# An antibody Fv against the helical face of an ABM domain

A phenylalanine sat on a target helix among glycines, lysines and glutamates, a hydrophobic spot on a largely charged surface. The target was an ABM domain-containing protein from an unclassified Pseudogymnoascus, and the binder was an antibody Fv.

Target sequence: MAVDVIATIYAAPGKVDRVAELLGNHANWVQTNEPRTLRYELKRQVDSKTKVEELVMIETYADMEAIKEHGGTKEFRALGKILKEEGLVTAPTQIRFVKHVAGFSRL

Starting Fv: VH: EVKLEESGGGLVQPGGSMKLSCAASGFTFSKFSSDWVRQSPEKGLEWVAEIENKLHNYATNYAESVKGRFTISRDDSRSVVYLQMNNLKPEDTGIYYCTGFYPSYWGQGTTLTVSS VL: DIVLTQSPASLAVSLGQRATISCRASESVSAGGRLYLNWFQQKAGQPPKFLIYAAFLLDSGVPARFSGSGSGTDFSLIIHPVEEDDTAVYFCQQGADDKITFGGGTKLEIK

Computed backbone of the complex, before any changes:
Amino acid sequence: MAVDVIATIYAAPGKVDRVAELLGNHANWVQTNEPRTLRYELKRQVDSKTKVEELVMIETYADMEAIKEHGGTKEFRALGKILKEEGLVTAPTQIRFVKHVAGFSRL
Amino acid sequence: EVKLEESGGGLVQPGGSMKLSCAASGFTFSKFSSDWVRQSPEKGLEWVAEIENKLHNYATNYAESVKGRFTISRDDSRSVVYLQMNNLKPEDTGIYYCTGFYPSYWGQGTTLTVSS
Amino acid sequence: DIVLTQSPASLAVSLGQRATISCRASESVSAGGRLYLNWFQQKAGQPPKFLIYAAFLLDSGVPARFSGSGSGTDFSLIIHPVEEDDTAVYFCQQGADDKITFGGGTKLEIK
């Protein structure tokens, strides 16, 4: 069964572009190396008054093996370490495991 | 199906040596680090060693209790990880597991007994 | 190293009742993008079996009577209703640093 994740990343003040660069580079690595990660899209909140420092990752894994494979890569763990050690985030990433209820994608 | 099969355990005297092997299948072994974890009644589950993939130059990391005595290595062409254990002590007695996906998957284990 | 402290060390629960197993980390196990706290089940004579990924997500084939909760440093595994097949030792595990660490285990018995 597919595993869907919605993650909110809380960039530190002035660090959102650096965080987006790191996450975007990682998304390119995932696209090349993890064919069972079906969706890995980085988005940024457009509400200019309240949420400029938040990024959202929308992820879909083919099954539990795929998400465990993704989480087990050194590249993913190194990304998390960089975010922490360089002070690029103010809070732990909020992660929600979600499932389909209704709706569609034209993709 | 992901599969990890350990072998090479047995009885050995203190000060002796033993080499463990773990054969992996059902996943792209070369993309992941591999670990050894041991289990004993006295210490429970204890991480022993890690070897990283080729992209990370096969870098190794060891628990302090085994540094200088144990050597982890891997052969990506055969999808095998090894643990060379020298100068064995009674405290090294336990079931040794090979793990993958940090550590999402476990083999059945191979038992090492270090006893006079 | 991050130390994981489980409580209780053992627990006896009647069939159909609720079992709650605690795991406390000495420091946060959230690094960057993901919680690295997992739960494992180990039945006598078997290797550990993966149970819960990232504190909350049940592994494939794990019954819905298992659930995980917690945040930061305090985590719980909940089994409700408890069934006879749940007799096992349960471990929490983290890998947020360069080392994998485990809790000391909690033995669940069905009385």

All structures and binding outcomes here were predicted, not measured. Numbering runs sequentially along each chain, and residues without a chain label belong to the target. Each step mutated the best design so far, called the parent.

## Light-chain loops and the heavy-chain rim

Step 1 made light-chain Gly32→Arg + Arg34→Asp + Asp59→Val. The glycine had grazed Gly80 and Thr93, the arginine had paired with Glu59 and rested on Phe76 and Ile95, and the aspartate had paired with Lys68. The combination likely disfavored complex formation severely. No reliable pose emerged, perhaps because both salt bridges were removed.

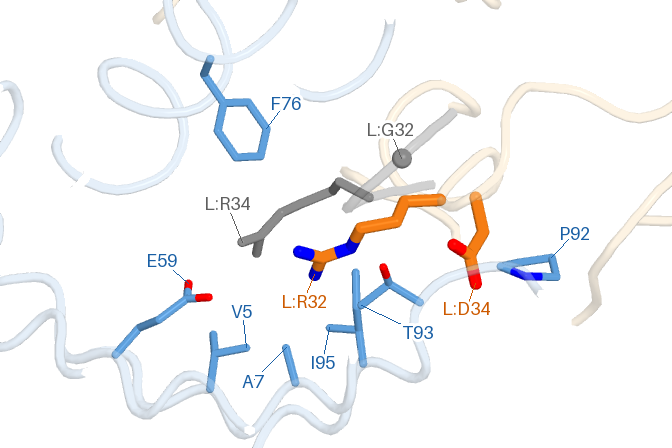
Light-chain Gly32→Arg + Arg34→Asp are overlaid on the parent's pose near Glu59, Phe76 and Ile95, with old side chains gray, new ones orange and target residues blue. Each close-up shows one of several predicted models, with close polar atoms joined by dashes; only those that persist from model to model count as bonds in the text.

Step 2 combined heavy-chain Leu55→Ile + His56→Asn with light-chain Arg34→Tyr, replacing Glu59's partner. The leucine had brushed Glu75, while the histidine had hydrogen-bonded to it and leaned on Lys74. Were the binder to take these on, the predicted result would be a loss of binding. The isoleucine reached Trp29 and the tyrosine met Gly71 and Phe76, but the asparagine hardly engaged. The lost polar bonds may have outweighed the new packing.

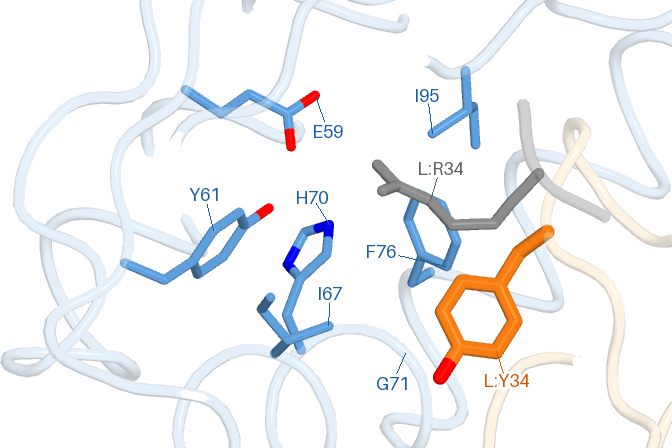
Light-chain Arg34→Tyr is shown with Glu59, Gly71, Phe76 and Ile95.

Step 3 tried light-chain Gly95→Thr, where the glycine had skimmed Arg77. Our model suggested that this did not affect recognition of the target. A backbone hydrogen bond to Arg77 appeared, possibly offset by lost packing on Phe76 and Phe97. The parent was retained.

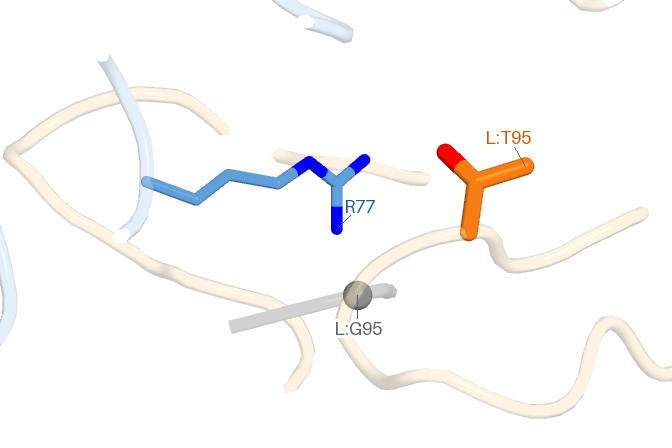
Light-chain Gly95→Thr is shown beside Arg77.

Step 4 made light-chain Ser60→Phe at a serine in faint contact with Met64. For this variant, the interface was predicted to bind far worse. No dependable pose was found, and a bulky ring may not have fitted at this edge.

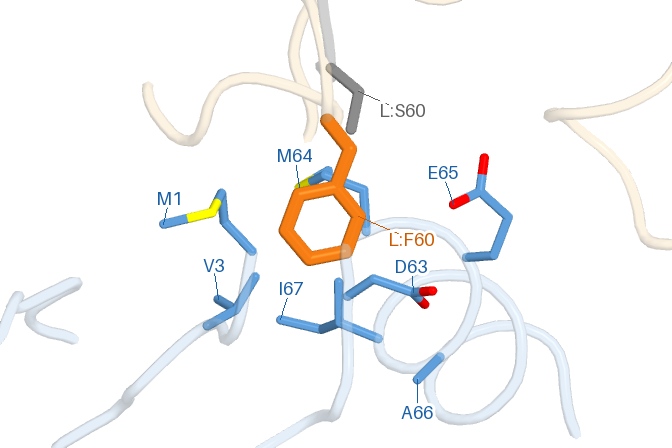
Light-chain Ser60→Phe is overlaid on the parent's pose near Asp63, Met64 and Glu65.

Step 5, light-chain Leu35→Val, shortened a residue with no consistent target contact. The computed outcome was no real change in binding. The valine made no lasting contact either, which probably explained the indifference, and it was not kept.

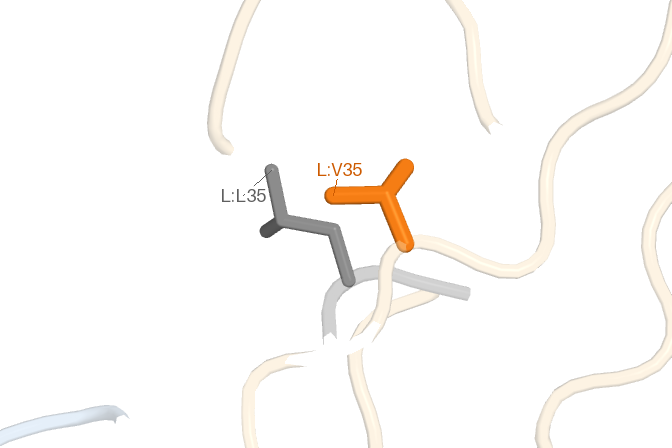
Light-chain Leu35→Val is shown with no target residue near enough to draw.

## The surface around Lys68 and Phe76

Step 6 made light-chain Tyr53→Trp, at a framework residue lying against Met64, Ile67 and Lys68. Mutated this way, the binder was expected to bind much less strongly. Its placement became uncertain, suggesting too little room for the larger ring.

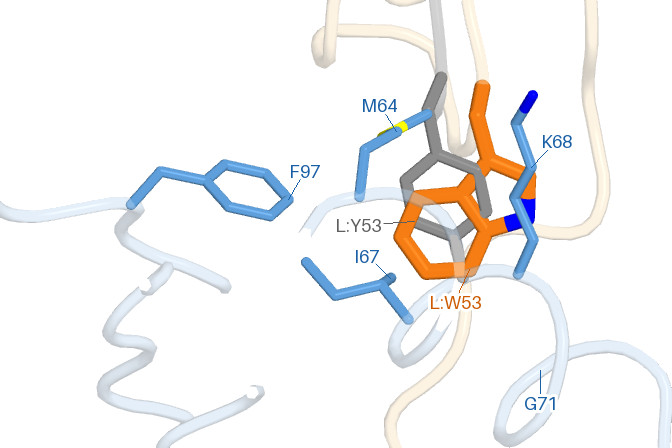
Light-chain Tyr53→Trp is shown with Met64, Ile67 and Lys68.

Step 7 joined heavy-chain Phe101→Asp + Tyr102→Ile with light-chain Gly33→Lys. The phenylalanine had rested on Glu69, the tyrosine had grazed Gly72 and Arg77, and the glycine had brushed Thr93 and Ile95. Together they likely disfavored complex formation strongly. The complex did not settle, and an aspartate facing Glu69 was one plausible cause.

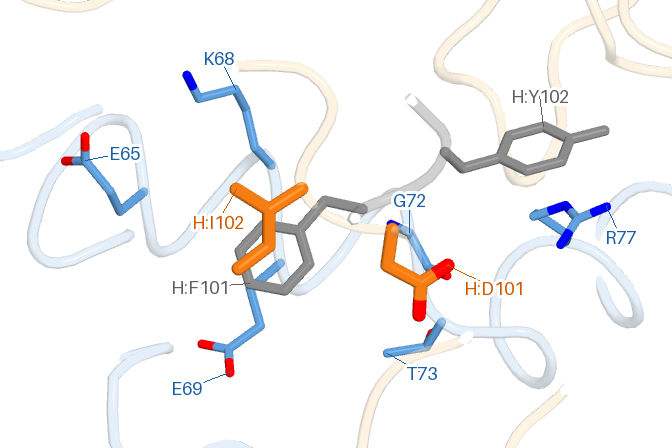
Heavy-chain Phe101→Asp + Tyr102→Ile are overlaid on the parent's pose near Glu69, Gly72 and Arg77.

Step 8 paired heavy-chain Leu55→Pro, at the fringe of Glu75, with light-chain Arg34→Tyr, whose arginine had contacted Glu59, Phe76 and Ile95. Were the binder to adopt both, the modelled result would be weaker binding. The tyrosine again met Gly71 and Phe76, while the proline found no stable partner. Losing the salt bridge and some packing on Glu69 and Phe97 may have been responsible.

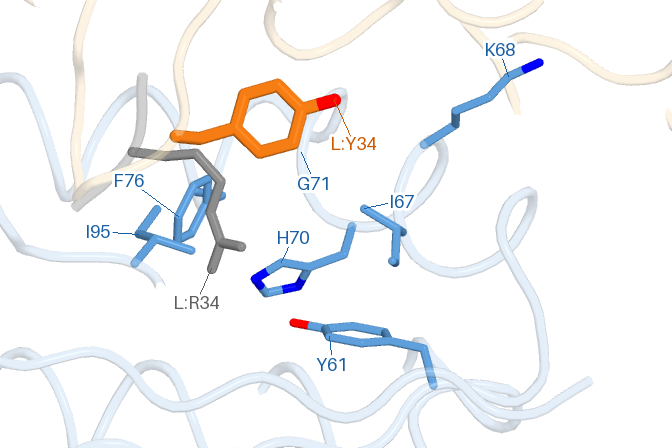
Light-chain Arg34→Tyr is shown among Ile67, Gly71 and Phe76.

Step 9 combined heavy-chain Tyr102→Leu, loosely touching Gly72 and Arg77, with light-chain Asp59→Pro, at Lys68's salt-bridge partner. Our model suggested that the pair greatly hindered recognition. As in step 1, removing this aspartate coincided with an unresolved pose, although neither step isolated it.

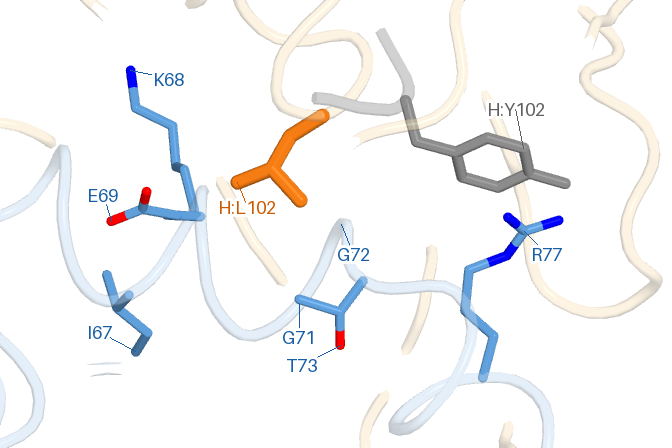
Heavy-chain Tyr102→Leu is overlaid on the parent's pose near Lys68, Gly72 and Arg77.

## Light-chain CDR1 and CDR3 along the helix

Step 10 made light-chain Ser30→Asp + Arg34→Tyr + Gly95→Thr. The serine had lacked a regular partner, the arginine had held Glu59, Phe76 and Ile95, and the glycine had skimmed Arg77. The predicted outcome was a gain in binding, and this became the parent.

The aspartate approached Lys84 and Pro92, the tyrosine covered Gly71 and Phe76, and the threonine's backbone bonded to Arg77. Light-chain Ala96 gained a backbone hydrogen bond to Lys81, and light-chain Asp98 a salt bridge to Lys74. The threonine alone had been neutral and the tyrosine had appeared only in poorer variants, so the benefit may have come from the added charge or from the combination.

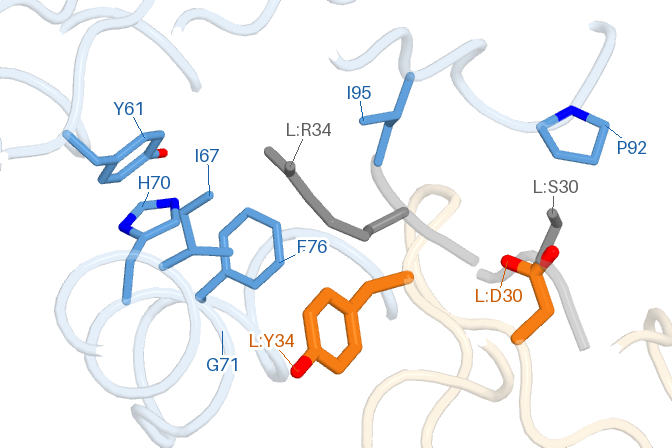
Light-chain Ser30→Asp + Arg34→Tyr are shown with Gly71, Phe76 and Pro92.

Step 11 joined heavy-chain Ser33→Lys, without steady contact, to light-chain Gly32→Leu, where the glycine had grazed Gly80, Thr93 and Ile95. For this variant, the interface was computed to bind better, and both mutations were carried forward. The leucine nestled against Leu23, Phe76, Leu79 and Leu83, while the lysine stayed unengaged. Burying this hydrophobic patch was the likelier explanation, though it was not tested separately.

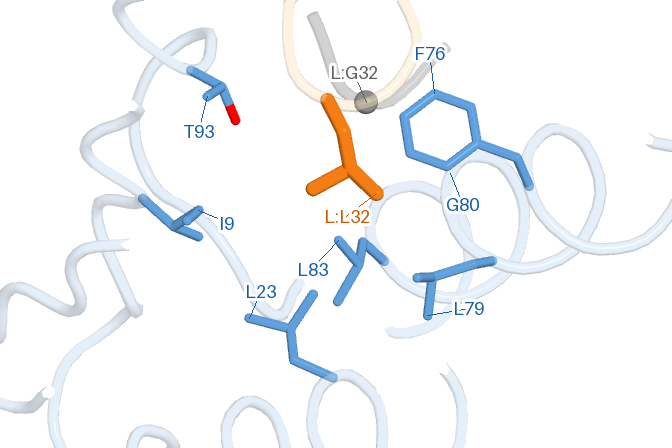
Light-chain Gly32→Leu is shown with Leu23, Phe76, Leu79 and Leu83.

Step 12 combined heavy-chain Phe32→Leu with light-chain Asp98→Ser, and neither old residue consistently touched the target in this parent. With these mutations, the binder was expected to bind less strongly. Neither replacement engaged, and heavy-chain Lys31 lost its salt bridge to Glu69. Contacts at the mutated positions did not explain the result.

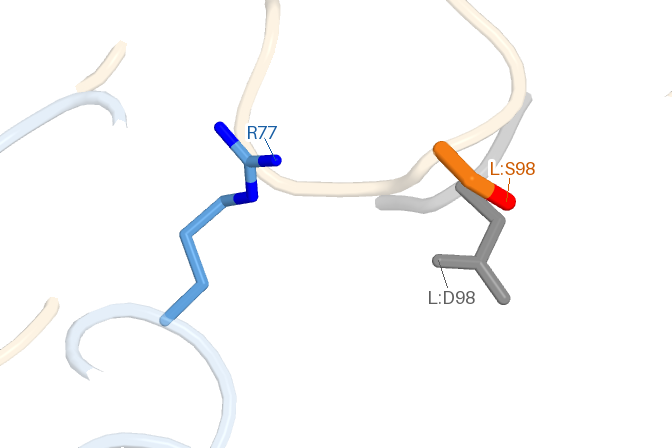
Light-chain Asp98→Ser is shown near Arg77.

Step 13 made light-chain Ala31→Leu, at an alanine just reaching Phe76 and Gly80. The mutation likely favored complex formation, and it entered the parent. The leucine lay along Arg77, Gly80 and Lys81, and light-chain Ala96 recovered its backbone bond to Lys81. The longer side chain probably filled the hollow that a glycine leaves on a helix.

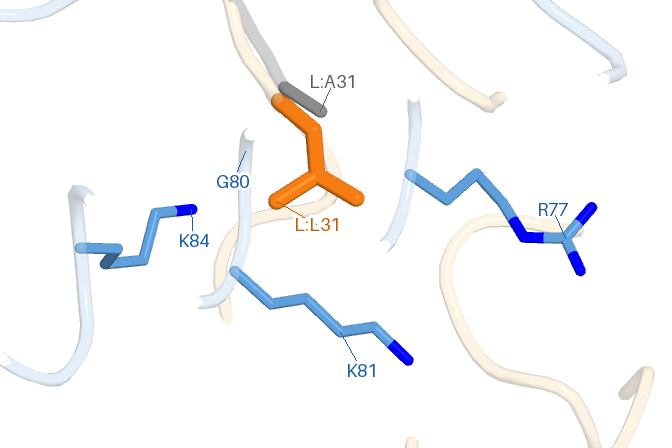
Light-chain Ala31→Leu is shown with Arg77, Gly80 and Lys81.

## Around Gly71 and Arg77

Step 14 made light-chain Leu32→Asp + Tyr36→Glu. The leucine had contacted Phe76, Leu79, Gly80 and Leu83. The tyrosine had lain against Gly71 and Arg77, hydrogen-bonding to the Gly71 backbone. Were the binder to take on both, a large loss of binding would be expected. The aspartate still touched Leu83 and bonded to Thr93, and the glutamate paired with Arg77, but these polar bonds apparently could not repay the lost packing.

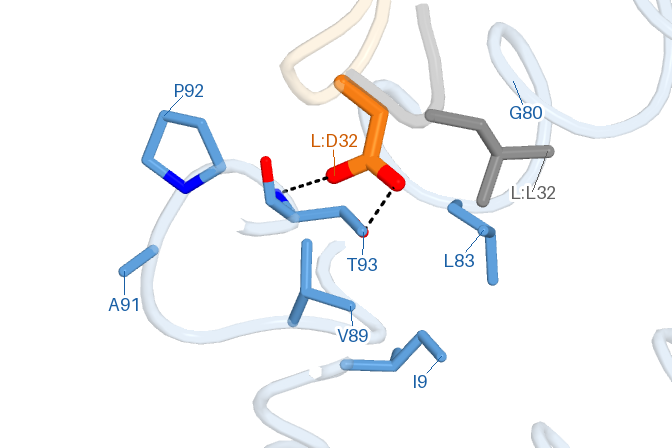
Light-chain Leu32→Asp is shown with Gly80, Leu83 and Thr93.

Step 15 tried light-chain Tyr36→Glu + Asp98→Lys, replacing the same tyrosine and an aspartate by now salt-bridged to Arg77. Our model suggested that this severely hindered recognition. The glutamate only skimmed Gly71 and Phe76, and the lysine scarcely met Arg77. Lost ring packing and charge repulsion may both have contributed.

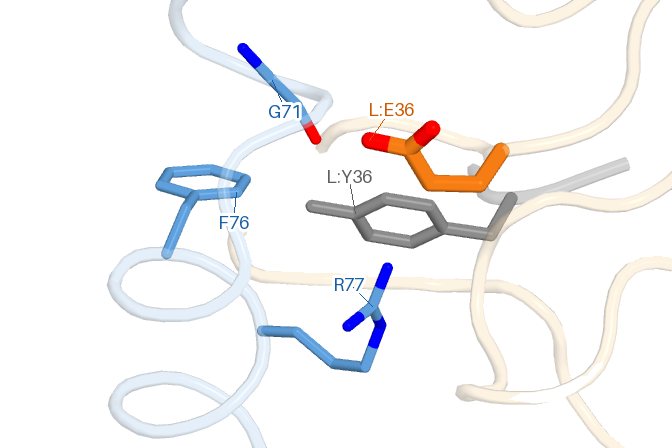
Light-chain Tyr36→Glu is shown with Gly71, Phe76 and Arg77.

Step 16 made light-chain Tyr36→Asp alone, again at the contact with Gly71 and Arg77. This variant's interface was predicted to bind far worse. The short aspartate hardly reached Gly71, suggesting that the tyrosine's ring and hydrogen bond had also been missed in the glutamate variants.

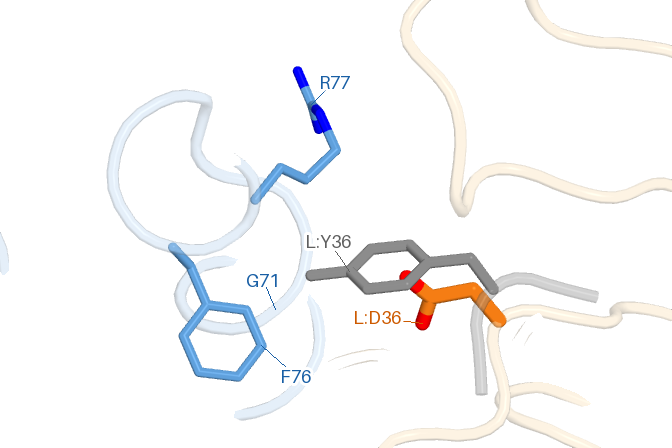
Light-chain Tyr36→Asp is shown beside Gly71, Phe76 and Arg77.

Step 17, light-chain Tyr34→Ser, replaced the ring resting on Gly71 and Phe76. The modelled outcome was a large loss of binding. The serine merely brushed Phe76 and Ile95, and some packing on Met64 and Phe97 disappeared. The position seemed to need the reach that tyrosine or arginine supplied.

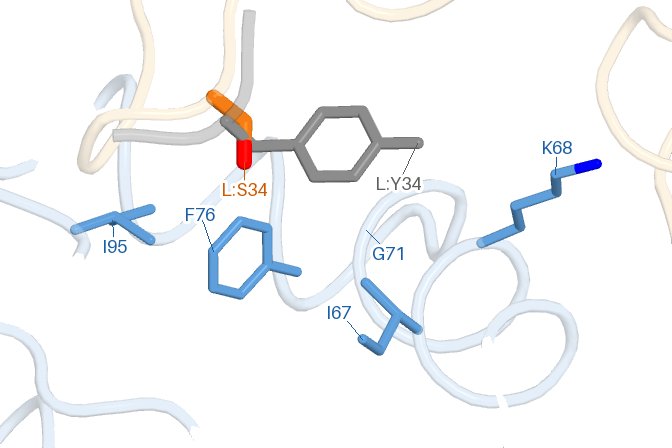
Light-chain Tyr34→Ser is shown with Gly71, Phe76 and Ile95.

Step 18 combined heavy-chain Pro103→Arg with light-chain Asp30→Trp + Tyr53→Asp. The proline had made no stable contact, the aspartate had grazed Lys84 and Pro92, and the tyrosine had leaned on Lys68. So mutated, the binder was expected to bind much less strongly. The arginine stayed unengaged, the tryptophan met Pro92, and the new aspartate still touched Lys68. These contacts explained little, although step 6 had also shown light-chain Tyr53 to be sensitive.

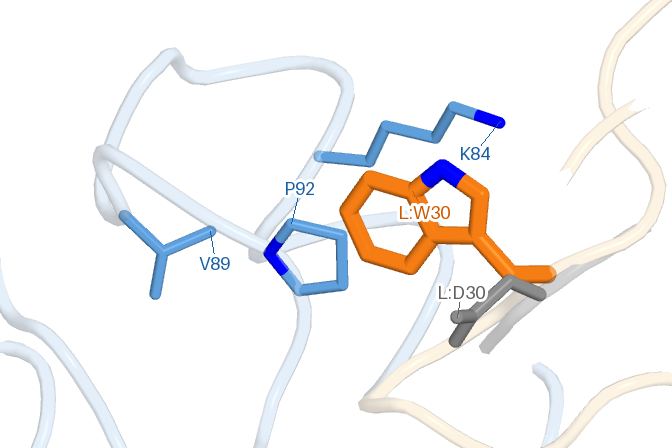
Light-chain Asp30→Trp is shown with Lys84, Val89 and Pro92.

## The whole interface

The best design came from step 13, with a confidently modelled interface and far better predicted binding than the start. It carried heavy-chain Ser33→Lys and light-chain Ser30→Asp + Ala31→Leu + Gly32→Leu + Arg34→Tyr + Gly95→Thr.

Final Fv: VH: EVKLEESGGGLVQPGGSMKLSCAASGFTFSKFKSDWVRQSPEKGLEWVAEIENKLHNYATNYAESVKGRFTISRDDSRSVVYLQMNNLKPEDTGIYYCTGFYPSYWGQGTTLTVSS VL: DIVLTQSPASLAVSLGQRATISCRASESVDLLGYLYLNWFQQKAGQPPKFLIYAAFLLDSGVPARFSGSGSGTDFSLIIHPVEEDDTAVYFCQQTADDKITFGGGTKLEIK

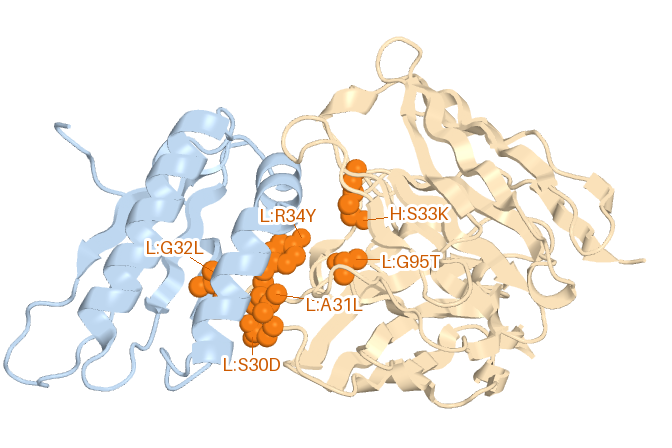
The final complex is shown with the target pale blue, the binder pale orange and side chains changed from the start as orange spheres.

The predictions favored an interface carried mainly by light-chain CDR1. Leucines suited light-chain positions 31 and 32, covering Gly80 and the hydrophobic patch around Phe76. Tyrosines suited light-chain positions 34 and 36, reaching Gly71 along with Phe76 and Arg77 respectively, although the former succeeded only in combination.

Around this core, the predictions favored keeping light-chain Tyr53 and Asp59 against Lys68, light-chain Phe56 and Leu57 on Phe97, and light-chain Asp98 near Arg77. Heavy-chain His56 and Tyr102 added contacts with Glu75 and Lys68 respectively. The predictions argued against acids at light-chain positions 32 and 36, a small residue at light-chain 34, and extra bulk at light-chain 53 or 60. Despite the target's many charges, they favored close hydrophobic and aromatic packing at the center, with salt bridges around it.